The target is peptide methionine sulfoxide reductase MsrA from Streptococcus mutans serotype c.

Target sequence: MERAIFAGGCFWCMVQPFEEQDGILSVRSGYTGGHVVNPTYEQVCSKMTGHTEAVEIIFDESKISYADLVEIYWRQTDPTDSFGQFEDRGDNYRPVIFYFDEQQRKIAEQSKANLQASGHFNRPIVTTIEAAQPFYEAEKDHQAFYRKNPERYARSSAIRHHFLKENWS

Starting minibinder sequence: QYPRTPEQERLFRRLLREYLAARVEFEALSNSGDRSAAAQARAVELRARSRALASEIFARGLTNTEEFLRLISDHFRRWRASQ

Predicted complex (target, then binder):
């Protein structure tokens, strides 16, 4: 089993695309990449902790590869937007691939280079590829939040879907 | 009040000033609506700079979370009021 961490805006929107895949053991929402230990949701929203919203994925690499996960990730975000993702603005929604080892780093860098060359986007790919840092699981209520707020989830999914059609056709 | 030696205080004040300058420039750029390749590249540079500065501040034990967040919040409140 391996771990992967991806940041690409609202972590509710990031959970479902991965959770649906065969070989995924768990997907958790949380905070990472910043300098504050054990941050609260409110502290992260202040944009002063350095953290971004992210998902941690535990996966069976015999069933789904890290390269496959990176390909799914590209289809979830605007990788040309450093200031936020869609309606969610701020550094706490920044696009990042966090790697746990050199093999993951190389796969992510090659995939980013391939994406840049592919023509799916008309602007530079600005998603950063960074060494993994401590991951802080979000509060329990935030883990279940998207199930209790399907309207908000549907709105975020529609915006992402429209963006993806424009860039992945 | 977080305890610091005079040398630590000078270092903290310098690193914090640099951190806040990078953060203010990032916010101004974000607020401008400029989505050009140059603006995006600058944003990435500013983020990397501010994160490295914050990491150094905490690694050297120069502050705690409560003080750091309060100082940043106070600075941004004043900055926004001046816009």
């Amino acid at each position: 089993m391996e771990r992967a961490i991806f940041a690409g805006g609202c972590f509710w929107c990031m959970v479902q695309p991965f959770e649906e895949q065969d070989g995924i053991l768990s997907v958790r929402s949380g905070y990472t990449g910043g300098h504050v230990v054990n941050p609260t949701y409110e502290q992260v929203c202040s944009k002063m902790t350095g953290h971004t919203e992210a998902v941690e994925i535990i996966f069976d690499e015999s069933k789904i590869s890290y390269a496959d996960l990176v390909e799914i990730y590209w289809r979830q975000t605007d990788p040309t937007d450093s200031f936020g993702q869609f309606e969610d603005r701020g550094d706490n929604y920044r696009p990042v691939i966090f790697y746990f080892d050199e093999q993951q780093r190389k796969i992510a860098e090659q995939s980013k280079a391939n994406l840049q060359a592919s023509g799916h986007f008309n602007r530079p790919i600005v998603t950063t590829i960074e060494a993994a840092q401590p991951f802080y699981e979000a509060e329990k209520d935030h883990q279940a939040f998207y199930r209790k707020n399907p309207e908000r989830y549907a709105r975020s999914s529609a915006i992402r879907h429209h963006f993806l059609k424009e860039n992945w056709s | 009040q977080y305890p610091r030696t005079p040398e630590q205080e000078r270092l903290f004040r310098r690193l914090l000033r640099e951190y806040l300058a990078a953060r203010v420039e990032f916010e101004a750029l974000s607020n401008s609506g400029d989505r050009s390749a140059a603006a995006q590249a600058r944003a990435v540079e500013l983020r990397a700079r501010s994160r490295a500065l914050a990491s150094e501040i905490f690694a050297r034990g120069l502050t705690n979370t409560e003080e750091f967040l309060r100082l940043i919040s106070d600075h941004f409140r004043r900055w926004r009021a001046s816009q």

All structures and binding effects described here are inferred by computation, and none has been measured.

The first design applies p.Arg47Gln to the starting sequence, the initial reference. In helix 2, binder Arg47 hydrogen-bonds to the target's Ser82 backbone and forms a salt bridge with its Asp91, but lies against its Arg94. The modelled interaction gets stronger, and this design becomes the reference. Gln47 keeps the backbone bond and hydrogen-bonds to target Asp91, so the benefit probably comes from removing a positive charge beside target Arg94.

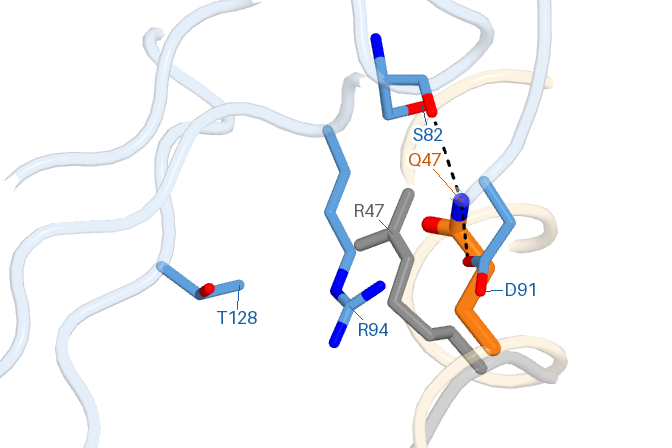
The p.Arg47Gln site, with the old side chain in gray, the new one in orange, and target Ser82, Asp91, Arg94 and Thr128 in blue. Each close-up shows one of several predicted models, with close polar atoms joined by dashes; only those that persist from model to model count as bonds in the text.

In p.Arg23Ile/p.Gln47Val, that glutamine is replaced along with Arg23 of helix 1, which hydrogen-bonds to the backbone of target Lys47. Predicted affinity is about the same, and the reference stays. Ile23 makes no lasting contact, while Val47 rests against target Asp91 and Arg94. The lost hydrogen bonds may be dispensable, or offset by new ones from binder Arg51 to target Gly33 and Gln133.

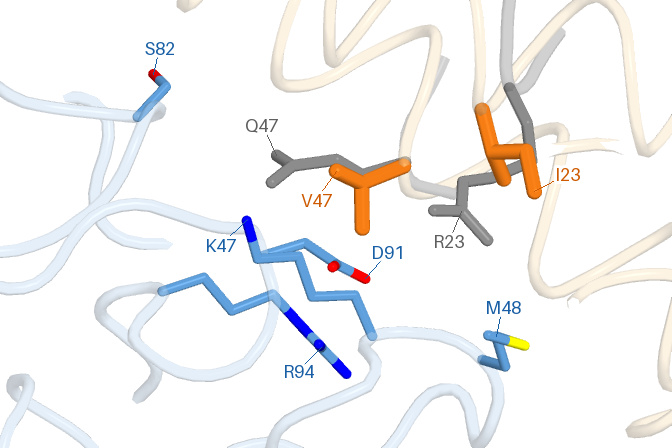
Replacements p.Arg23Ile/p.Gln47Val with target Lys47, Met48, Ser82, Asp91 and Arg94.

Replacement p.Phe68Leu alters a helix 3 residue that leans on target His35. The modelled interface deteriorates, so Phe68 is kept. Leu68 meets target Met48 instead, and binder Arg23, Ala54 and Thr65 lose their respective contacts with target Lys47, His35 and Val36. The aromatic ring probably helps seat this end of the binder on the histidine's loop.

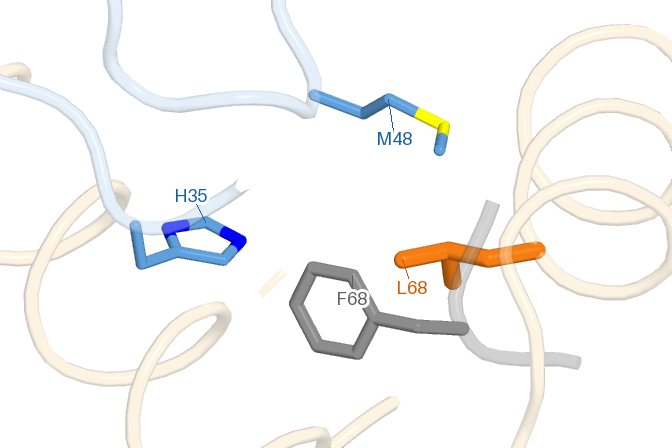
Replacement p.Phe68Leu with target His35 and Met48.

Design p.Asp34Pro/p.Ala43Glu changes a loop aspartate that grazes target Phe83 and a helix 2 alanine that sits against the same ring. It is expected to be a far weaker binder and is set aside. Pro34 has no steady partner, Glu43 only brushes target Ser82 and Phe83, and binder Leu29, Ala37 and Gln40 lose contacts. A carboxylate may be poorly accommodated beside the hydrophobic ring, although the proline could also distort the binder loop.

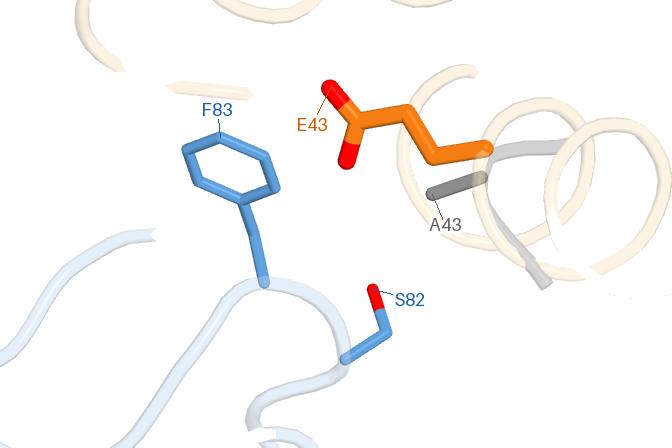
Replacement p.Ala43Glu with target Ser82 and Phe83.

Ala43 changes again in p.Gln40Lys/p.Ala43Tyr, together with Gln40 of helix 2, which hydrogen-bonds to target Thr80 and Ser82 and touches Phe83. The modelled interaction is essentially unchanged, and the reference stands. Both new residues contact target Phe83, while binder Phe26, Leu29 and Ser30 lose it. Tyr43 also bonds to the target's Ser82 backbone, perhaps compensating for Lys40, which lacks the glutamine's hydrogen bonds and approaches target Arg123.

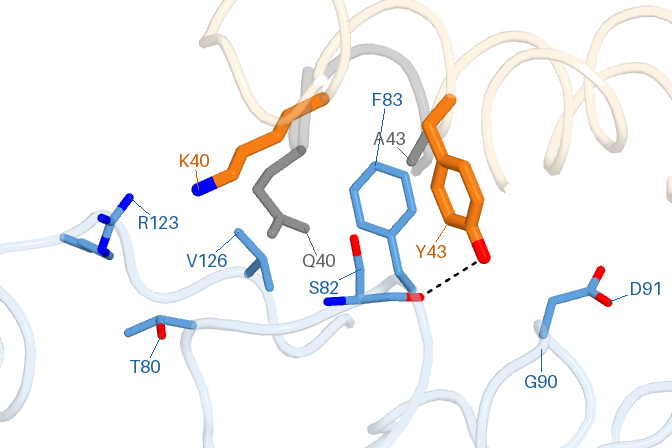
Replacements p.Gln40Lys/p.Ala43Tyr with target Thr80, Ser82, Phe83 and Arg123.

Design p.Ala43Gln/p.Leu69Lys replaces the same alanine and Leu69 of helix 3, which lies against target Gln43 and Met48. The pair is expected to reduce affinity greatly and is not retained. No reliable binding arrangement emerges, so new contacts cannot be assigned. Polar groups may disrupt both the Phe83 and Met48 patches of the target, but neither replacement can be blamed alone.

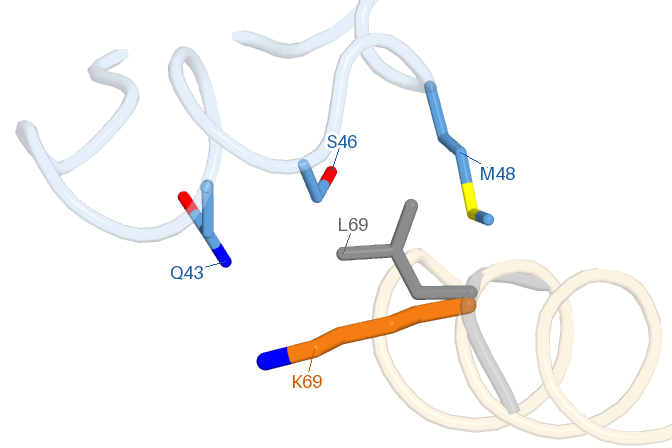
Replacement p.Leu69Lys, superimposed on the reference pose, with target Gln43, Ser46 and Met48.

In p.Phe26Arg/p.Ala54Ser, the original residues, in helices 1 and 2, touch target Phe83 and His35, respectively. The modelled interaction gets weaker, leaving the reference in place. Ser54 preserves the histidine contact. Arg26 leaves the phenyl ring for a salt bridge with target Asp91 and a bond to the Ser82 backbone, while binder Gln47 loses its hydrogen bonds to both. The arginine may thus merely take over partners that were already satisfied.

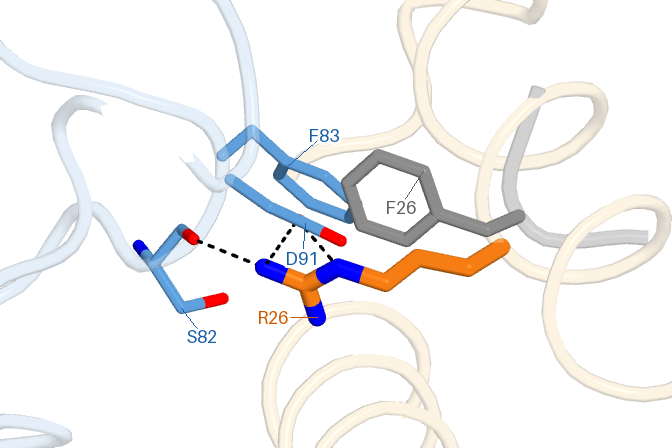
Replacement p.Phe26Arg with target Ser82, Phe83 and Asp91.

Design p.Phe26Lys/p.Ser73Gln varies Phe26 alongside a helix 3 serine at the fringe of target Met48. A weaker binder is expected, and neither replacement is kept. Gln73 reaches the methionine. Lys26 engages target Ser82 and Asp91, again at the expense of binder Gln47, but still touches target Phe83. Loss of that ring contact therefore cannot explain both results; the cost of partly burying a positive charge might, although neither design isolates position 26.

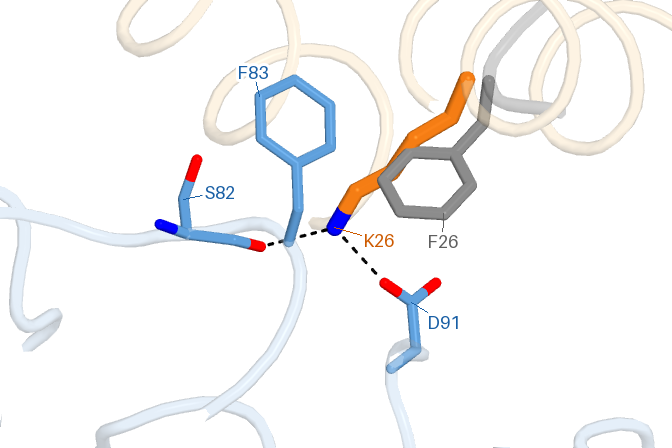
Replacement p.Phe26Lys with target Ser82, Phe83 and Asp91.

With p.Tyr19Phe/p.Phe26Tyr, helix 1 loses a hydroxyl from a residue that skims target Met48 and gains one on the ring beside target Phe83. The modelled interface improves, and both replacements enter the reference. Phe19 has no persistent contact here. Tyr26 stays against target Phe83 and hydrogen-bonds to the Asp91 backbone, while binder Gln47 gives up its bond to that aspartate. An uncharged donor on a retained ring plausibly helps, though Phe19 may contribute.

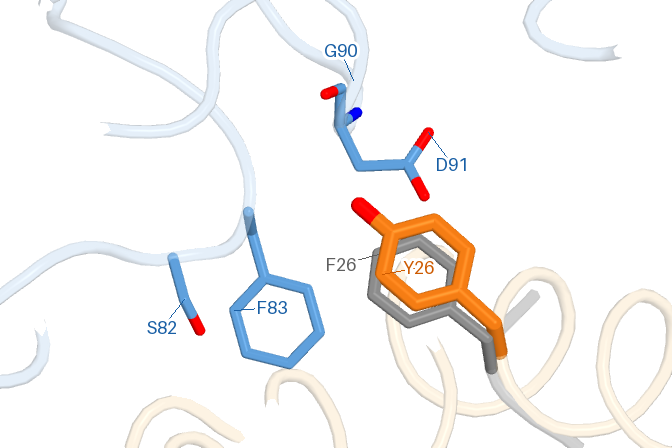
Replacement p.Phe26Tyr with target Ser82, Phe83, Gly90 and Asp91.

Design p.Ala54Gly/p.Ile72Ala shortens residues that contact target His35 from helix 2 and target Met48 from helix 3. It is expected to enhance affinity and becomes the reference. Gly54 scarcely reaches the histidine, and Ala72 still meets the methionine. Binder Phe19, Arg51 and Phe58 gain contacts with target Met48, Gly50 and Val36, respectively, suggesting that reduced bulk at one or both positions lets the helices settle closer.

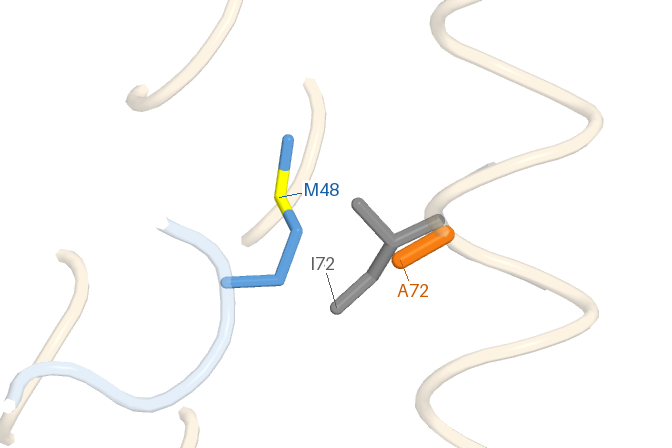
Replacement p.Ile72Ala with target Met48.

In p.Ser30Lys/p.Arg35Pro, both original residues touch target Phe83, and the loop arginine also lies near target Arg89. Little change in affinity is predicted, so the reference is retained. Lys30 spans target Phe83 and Gly90, and the Pro35 backbone accepts a hydrogen bond from target Arg123. The contacts do not explain why this bond and the relief of a like-charge pairing bring no net benefit.

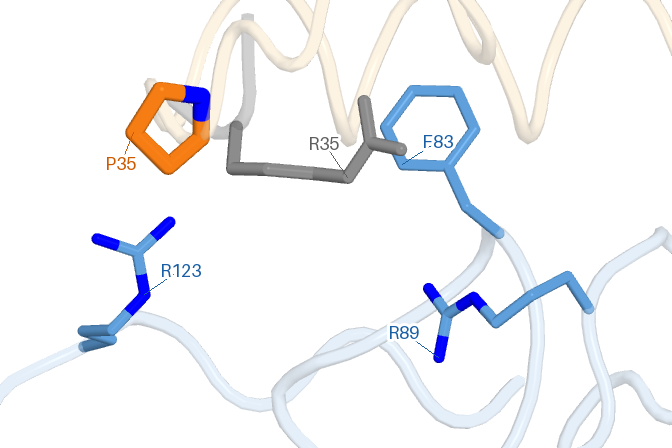
Replacement p.Arg35Pro with target Phe83, Arg89 and Arg123.

Replacement p.Ser30Gln changes only the helix 1 serine beside target Phe83. The modelled interface is comparable, and Ser30 stays. Gln30 adds a hydrogen bond to that phenylalanine's backbone, while binder Gln47 switches its bond from target Ser82 to Arg94. The new bond may do little more than replace one with water.

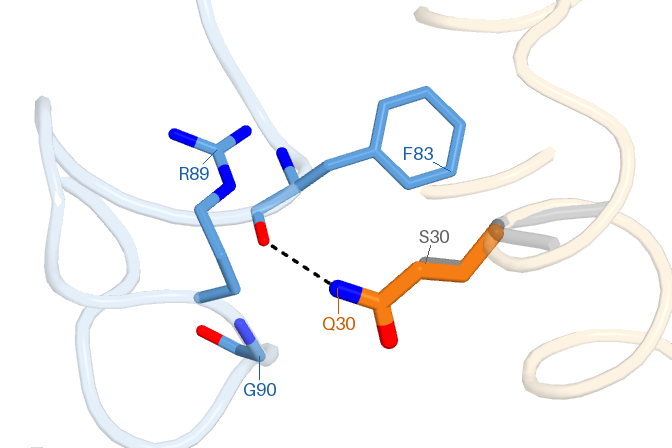
Replacement p.Ser30Gln with target Phe83, Arg89 and Gly90.

Design p.Phe19Ile/p.Arg51Val replaces a ring that now contacts target His35 and Met48, and a helix 2 arginine that pairs with target Glu130 while touching Gly50 and Arg94. It is expected to bind about as well as the reference and is not adopted. Ile19 only grazes target His35, and Val51 rests on target Gly34 and Gly50. Less repulsion from target Arg94 may balance the lost salt bridge and packing.

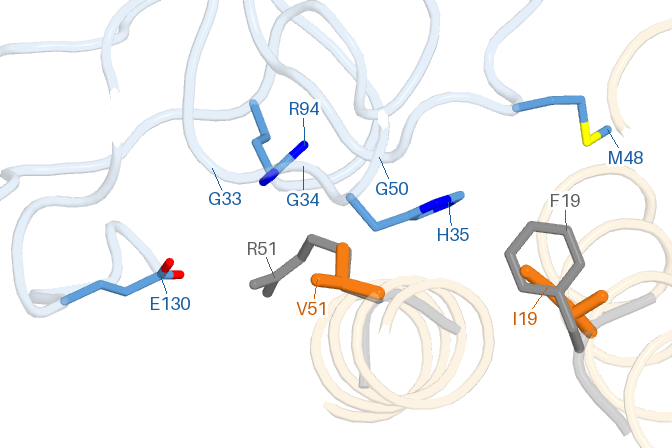
Replacements p.Phe19Ile/p.Arg51Val with target Gly34, His35, Met48, Gly50, Arg94 and Glu130.

In p.Arg51Glu/p.Leu69Pro, the charge near target Arg94 and Glu130 is reversed, and the leucine against target Gln43 and Met48 is replaced. The modelled interaction holds roughly level, and the reference is unchanged. Glu51 hydrogen-bonds to target His35, while Pro69 touches target Val36 and Gln43. Alternative partners apparently make up for those lost, even though proline often strains a helix.

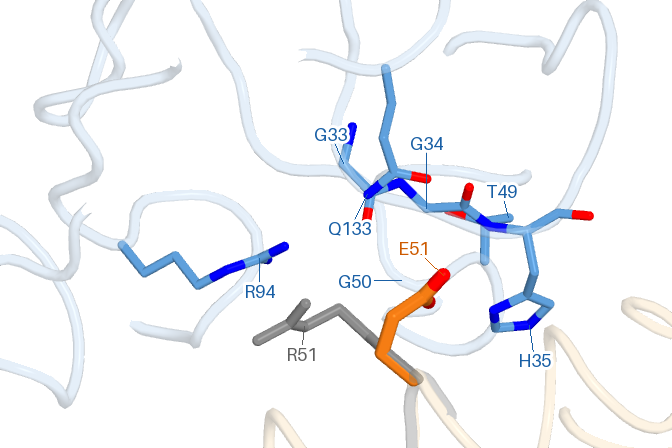
Replacement p.Arg51Glu with target Gly34, His35, Gly50 and Arg94.

Design p.Tyr26Asn/p.Ser50Leu exchanges the tyrosine that engages target Phe83 and Asp91, and a helix 2 serine marginally in contact with target His35. Expected affinity is similar, and neither replacement is carried forward. Asn26 makes only glancing contact with the tyrosine's partners, as does Leu50 with target His35 and Asp91. New contacts from binder Glu27 to target Lys47 and from binder Phe68 to target Met48 may compensate, but the tolerance is not clearly explained.

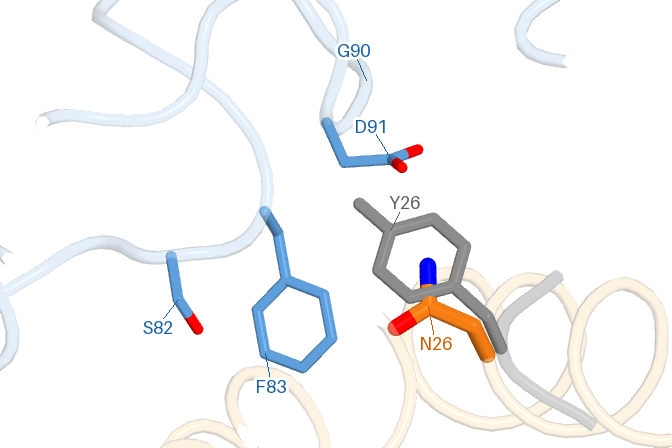
Replacement p.Tyr26Asn with target Ser82, Phe83, Gly90 and Asp91.

The best design of the series is p.Tyr19Phe/p.Phe26Tyr/p.Arg47Gln/p.Ala54Gly/p.Ile72Ala. Its interface is confidently predicted, and it is expected to be a far stronger binder than the starting design.

Final sequence: QYPRTPEQERLFRRLLREFLAARVEYEALSNSGDRSAAAQARAVELQARSRALGSEIFARGLTNTEEFLRLASDHFRRWRASQ

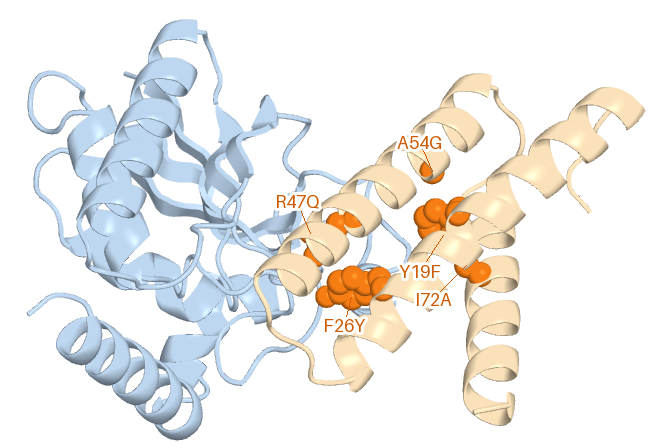
The whole final complex, with the target in pale blue, the binder in pale orange, and side chains that differ from the start as orange spheres.

The predictions favor a binder that covers two target patches with largely uncharged side chains. Around target Ser82, Phe83 and Asp91, the interface is carried by binder Tyr26, Leu29, Ser30, Gln40, Ala43 and Gln47. Neutral glutamine is preferred to arginine at position 47, near target Arg94. Tyrosine suits position 26 by combining packing with a hydrogen bond, although it is not indispensable. Glutamine at 40 supplies backbone hydrogen bonds and alanine fits at 43, where the tolerated tyrosine variant argues against a simple size limit.

Around target His35, Val36 and Met48, the predictions favor a hydrophobic face of binder Phe19, Phe58, Phe68, Leu69 and Phe76, with the ring at 68 preserved and small residues at 54 and 72 taken together. Binder positions 30 and 51 accept varied chemistry. Leucine at 68 is best avoided, as are, on the less certain evidence of paired replacements, a positive charge at 26 and especially the combinations of Pro34 with Glu43 and Gln43 with Lys69 in the binder.